The nanobody covers a surface of bacterial methylmalonyl-CoA epimerase made of short helices, loops and strands, where aromatic and aliphatic side chains lie among charged ones. All structures and binding effects described here are computed, and none is measured.

Target sequence: MKIKRIEHVAIAVRNLDAVRDTLGKLGITCDHEETLPEYAVRLAMLPIGESAIELLEPQSDTGGTAEWLKAKGESIYHLCLEVDDIDAALAELKAKQVKLLDEVPRSGHGGHRIAFIDPASTAGILFELVEMSGKH

Starting nanobody: QVQLQESGGGLVQAGGSLRLSCAASGSILSVLPVGWYRQAPGKEREQVAGITSGGTTKYADSVKGRFTISRDNDTVYLQMNSLKPEDTAVYYCAARFIVGNREDAEYRYWGQGTQVTVSS

Residues are numbered sequentially along each chain, without an antibody scheme. Each variant is compared with the parent, the best design so far.

## Variant 1: D104G and R108A

In CDR3, Asp104 has no steady contact, while Arg108 lies against target Leu101 and hydrogen-bonds to its backbone. The variant ranks worse and has no reliable pose. Losing the arginine's contacts may matter, but so may the added flexibility of glycine.

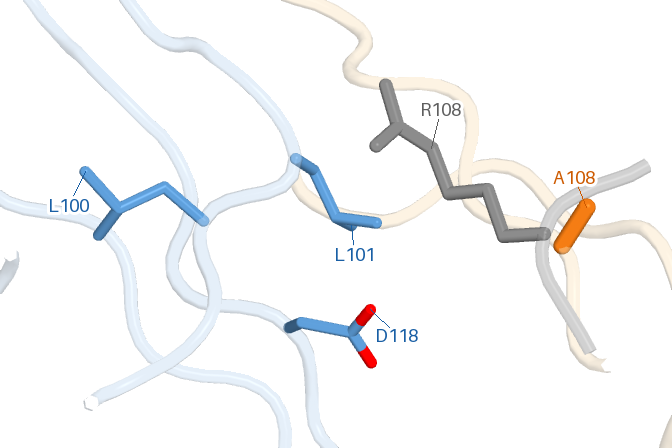
R108A on the parent's pose near target Leu100, Leu101 and Asp118, with the old side chain gray, the new orange and target residues blue. Only one of the repeated predictions is pictured each time, with dashes for its possible hydrogen bonds; the description keeps to bonds found in a majority of the models.

## Variant 2: F97Y

Phe97 of CDR3 packs against target Trp68, Leu101, Pro119 and Leu126. Predicted affinity falls, and the binding mode becomes uncertain. This hydrophobic patch probably accommodates a hydroxyl poorly.

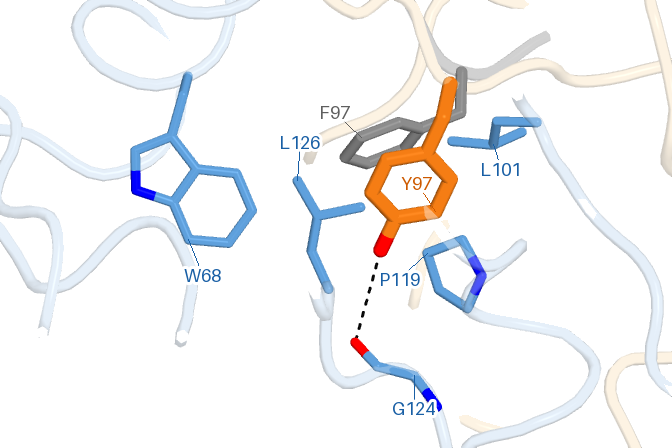
F97Y among target Trp68, Leu101, Pro119 and Leu126.

## Variant 3: V31I and L32F

Both sites are in CDR1, where Val31 touches target Lys72 and Leu32 has no consistent partner. The pair brings a predicted gain and becomes the parent. Ile31 adds target Trp68, and Phe32 reaches target Pro119 and Ala120. Wider nonpolar coverage is a plausible cause, though neither mutation is tested alone.

Elsewhere, binder Thr52 and Gly54 replace Ser53 in hydrogen-bonding to target Glu67. Binder Arg102 gains a bond to the target Leu101 backbone, while Ile98 loosens from target Gly63 and Gly64.

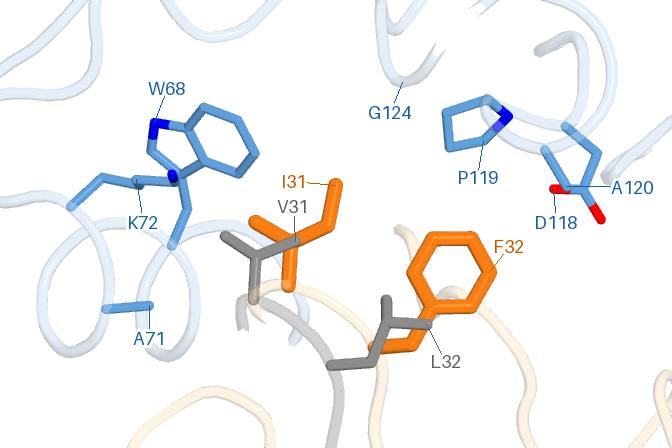
V31I and L32F beside target Trp68, Lys72, Pro119 and Ala120.

## Variant 4: G54E and I98V

The backbone of Gly54 in CDR2 hydrogen-bonds to target Glu67, and Ile98 in CDR3 only grazes target Gly64 and Tyr77. A large predicted loss follows, with no dependable pose. The new glutamate may repel Glu67, although the valine could contribute too.

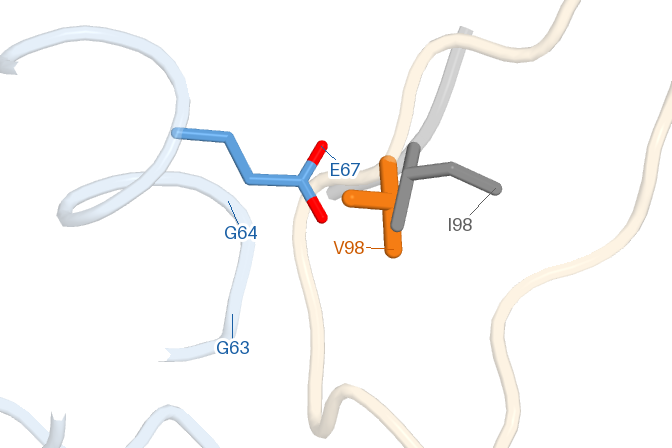
I98V near target Gly63, Gly64 and Glu67.

## Variant 5: R102G and Y109L

Arg102 in CDR3 bonds to the target Leu101 backbone and forms a salt bridge with target Asp102, close to the like charge of target Arg106. Binder Tyr109 hydrogen-bonds to target Asp118 and rests on it and Ala120. The variant is far inferior by the score and cannot be placed confidently. Neither new side chain can hydrogen-bond, so either mutation could be responsible.

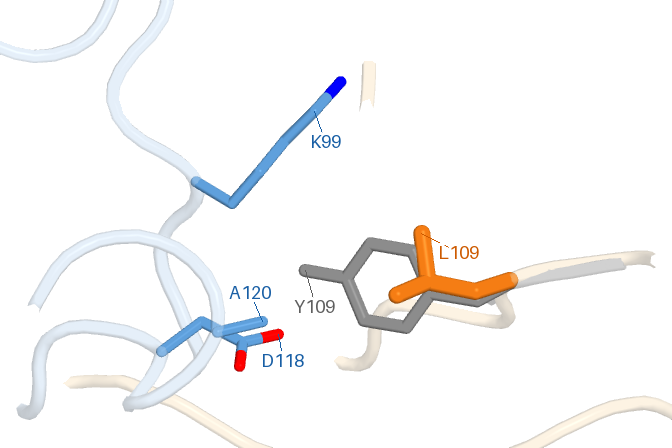
Y109L on the parent's pose near target Lys99, Asp118 and Ala120.

## Variant 6: S53F and I98L

Ser53 in CDR2 lies against target Glu67, and binder Ile98 is only in light contact. This combination ranks worse. Yet Phe53 spreads over target Glu67, Trp68, Ala71 and Lys72, and Leu98 meets target Gly63 and Gly64. Binder Asn101 trades its bond to the target Pro37 backbone for packing on Tyr39 and Ala40, which may outweigh the added contact.

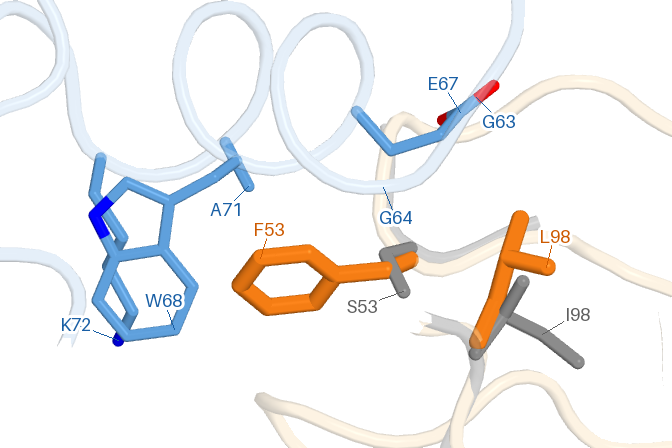
S53F and I98L along target Gly63, Gly64, Glu67, Trp68, Ala71 and Lys72.

## Variant 7: S53R

The same serine beside target Glu67 now changes alone. Predicted affinity falls sharply, and no trustworthy pose emerges. Despite the nearby acid, a long charged side chain may fit badly against target Trp68 and Ala71.

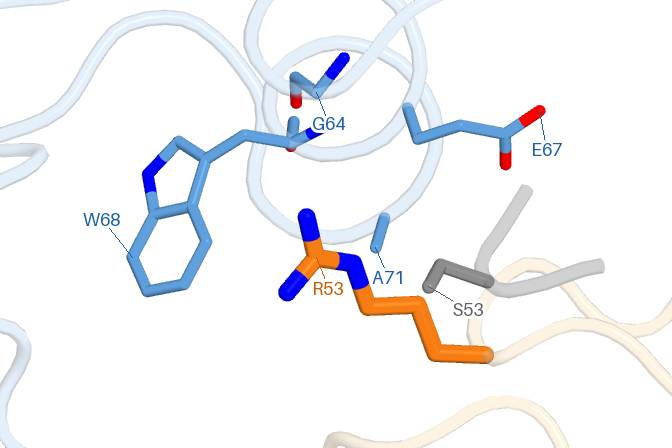
S53R near target Gly64, Glu67, Trp68 and Ala71.

## Variant 8: S53I

Ser53, still resting on target Glu67, becomes isoleucine. The variant is superior by the score and is carried forward. Ile53 covers target Glu67, Trp68 and Ala71, suggesting that this helix face suits a compact hydrophobic group. Binder Ile31 also picks up target Pro119 and Gly124, while Phe97 leaves Trp68.

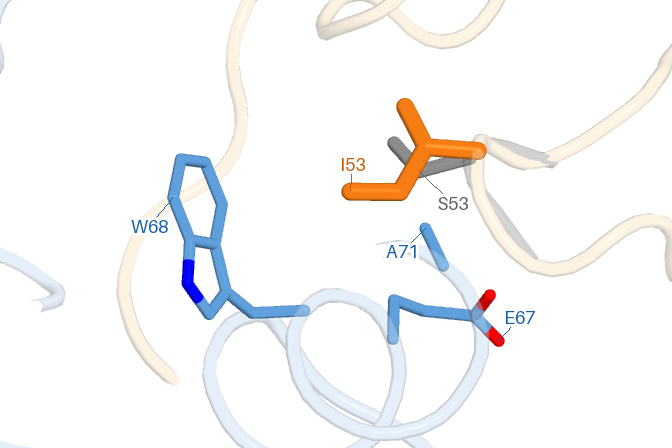
S53I against target Glu67, Trp68 and Ala71.

## Variant 9: R108K

In this parent, Arg108 hydrogen-bonds to the target Leu100 backbone and pairs with target Asp118. The ranking is essentially unchanged, and the parent stays. Lysine keeps the backbone bond without the salt bridge, so the bridge appears dispensable.

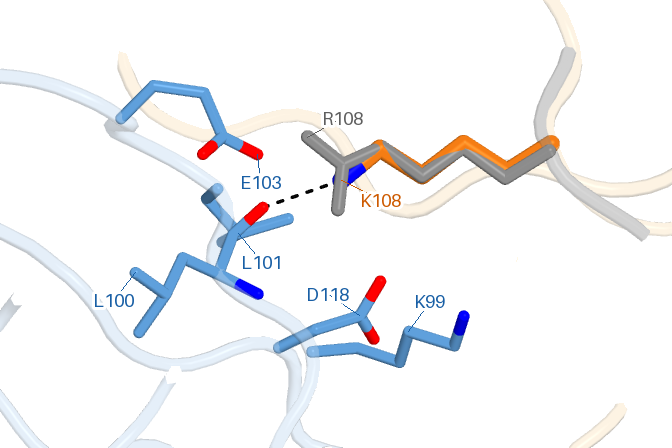
R108K near target Leu100, Leu101 and Asp118.

## Variant 10: R108I

Isoleucine replaces the same arginine, the partner of target Leu100 and Asp118. The predicted loss is large. Ile108 finds no steady contact, and the nanobody adopts a different pose. Set beside lysine, this suggests a need for a long, positively charged hydrogen-bond donor.

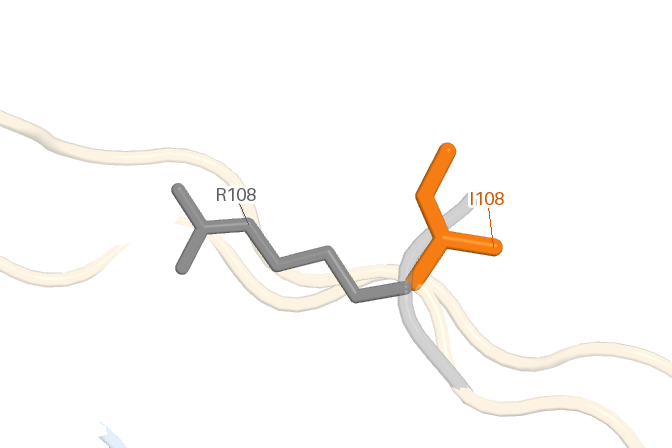
R108I with the parent laid onto the variant's pose and no target residue close enough to draw.

## Variant 11: G100L

Gly100 in CDR3 makes a backbone-to-backbone hydrogen bond with target Gly64. With leucine, predicted affinity drops. That bond survives, and the new residue packs on target Tyr39 and Phe116 and bonds through its backbone to Tyr77. However, binder Asn101 loses its bonds to target Pro37 and Glu38, so the bulk probably displaces a useful neighbor.

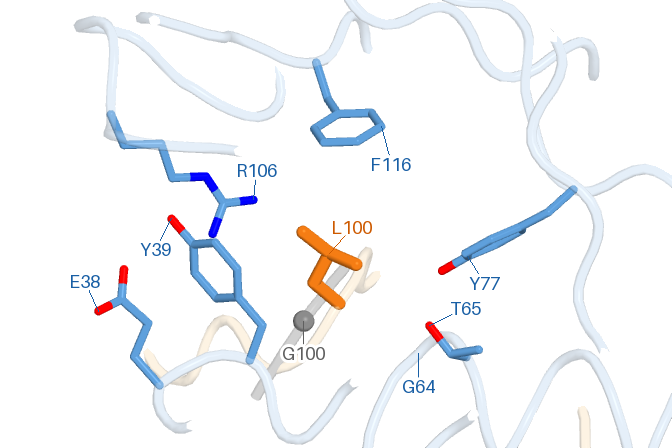
G100L among target Tyr39, Gly64, Tyr77 and Phe116.

## Variant 12: R108S and Y109K

Binder Arg108 holds the target Leu100 backbone and Asp118, while Tyr109 contacts target Asp118 and Ala120. The variant ranks far worse, and its placement is uncertain. Serine is probably too short for the arginine's role, and lysine lacks the tyrosine's ring, but their effects cannot be separated.

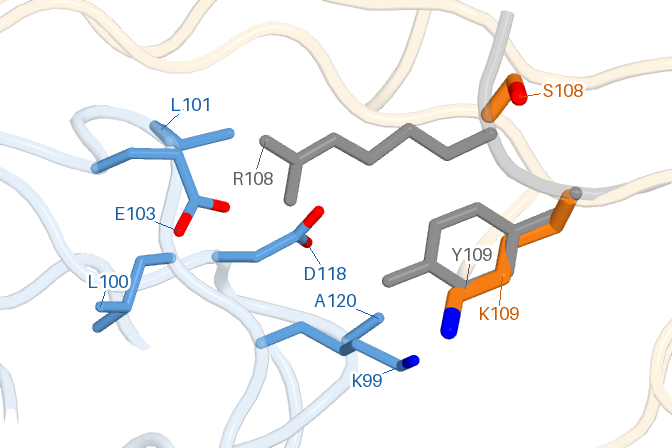
R108S and Y109K on the parent's pose near target Leu100, Asp118 and Ala120.

## Variant 13: N101R

Asn101 in CDR3 bonds to the target Pro37 backbone through its side chain and to the target Glu38 backbone through its main chain. The result is a large predicted loss. Only the Glu38 bond remains, and the pose shifts, breaking the binder's hydrogen bonds to target Glu67 and its salt bridge with Asp118. Arginine seems too long for this site.

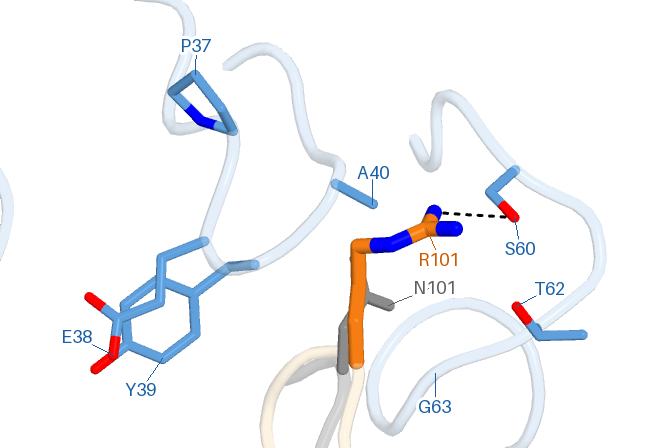
N101R beside target Pro37, Glu38, Tyr39 and Ala40.

## Variant 14: F97L

Binder Phe97 now sits on target Leu101, Pro119 and Leu126. Leucine is far inferior by the score, with no credible pose. Together with the tyrosine result, this suggests that the patch needs both the ring's breadth and a nonpolar edge.

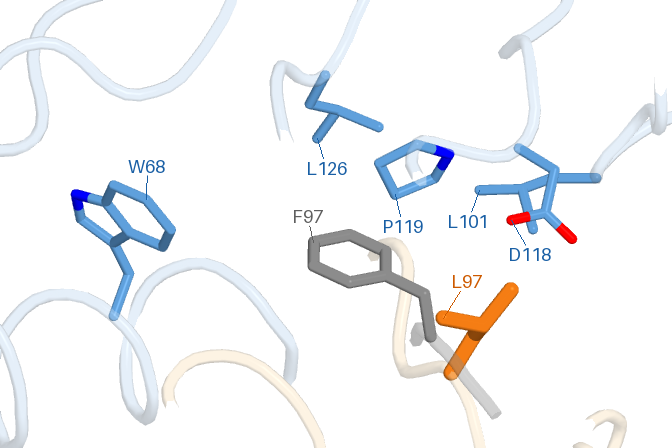
F97L among target Trp68, Leu101, Pro119 and Leu126.

## Variant 15: T52K

Thr52 in CDR2 touches and hydrogen-bonds to target Glu67. The variant ranks worse. Lys52 keeps the packing but forms neither a hydrogen bond nor a salt bridge, so a well-placed hydroxyl apparently serves better than an opposite charge.

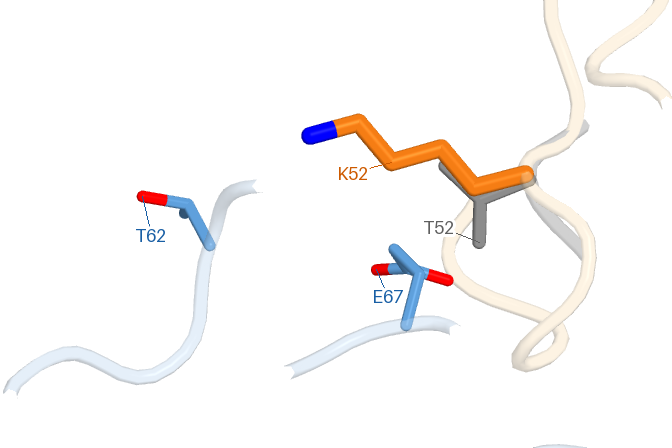
T52K near target Thr62 and Glu67.

## Variant 16: N101G

This mutation removes the side chain of binder Asn101, which bonds to the backbones of target Pro37 and Glu38. Predicted affinity falls steeply. As with arginine, the Glu38 bond persists and the Pro37 bond disappears, pointing to the asparagine amide as the likely important feature.

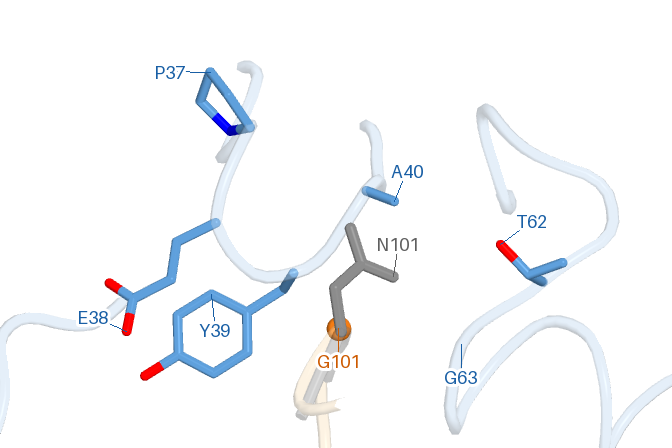
N101G beside target Pro37, Glu38, Tyr39 and Ala40.

## Variant 17: P33N

Pro33 in CDR1 has no lasting contact with the target. Asparagine gives a predicted gain and is kept. It has no steady partner either, so its contacts do not explain the result; a change in loop shape is one possibility.

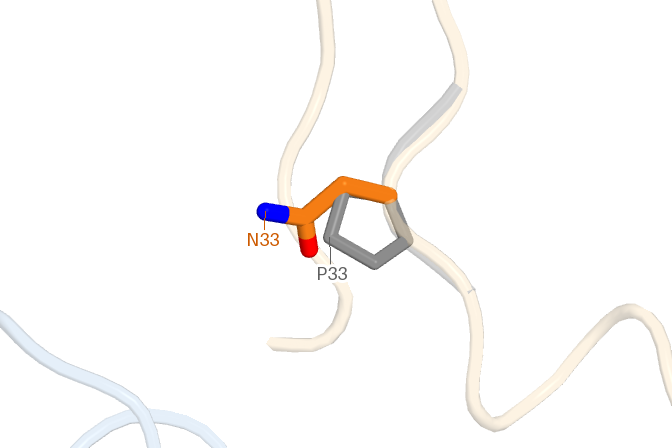
P33N, with no target residue close enough to draw.

## What the predictions favor

The best design carries V31I, L32F, P33N and S53I. It ranks far better than the start, and its modelled interface is confident.

Final nanobody: QVQLQESGGGLVQAGGSLRLSCAASGSILSIFNVGWYRQAPGKEREQVAGITIGGTTKYADSVKGRFTISRDNDTVYLQMNSLKPEDTAVYYCAARFIVGNREDAEYRYWGQGTQVTVSS

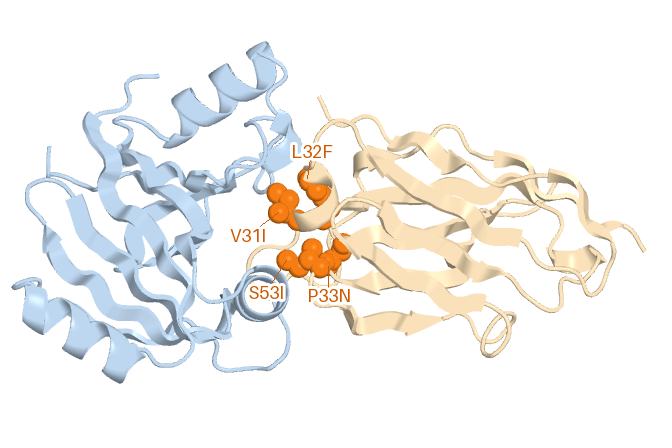
The final complex, with the target pale blue, the binder pale orange and side chains that differ from the start as orange spheres.

The predictions favor a nonpolar center. Binder position 97 prefers phenylalanine against target Leu101, Pro119 and Leu126, alongside Val99 on target Leu101 and Phe116. A compact hydrophobic residue at 53 covers target Trp68 and Ala71. Binder Ile31 and Phe32, supported only as a pair, extend coverage across target Trp68, Pro119 and Ala120.

Around this center, the models favor precise hydrogen bonds: binder Thr52 and Gly54 to target Glu67, Gly100 to target Gly64, Asn101 to target Pro37 and Glu38, and arginine or lysine at 108 to the target Leu100 backbone. Binder Arg102 and Tyr109 engage target Asp102 and Asp118, respectively, though neither is tested alone.

The predictions argue against tyrosine or leucine at binder position 97, bulk at 100, replacing Asn101, a short or nonpolar residue at 108, and long basic side chains at 52 or 53. Extra packing is a poor guide when it comes at the cost of an existing hydrogen bond to the target's backbone.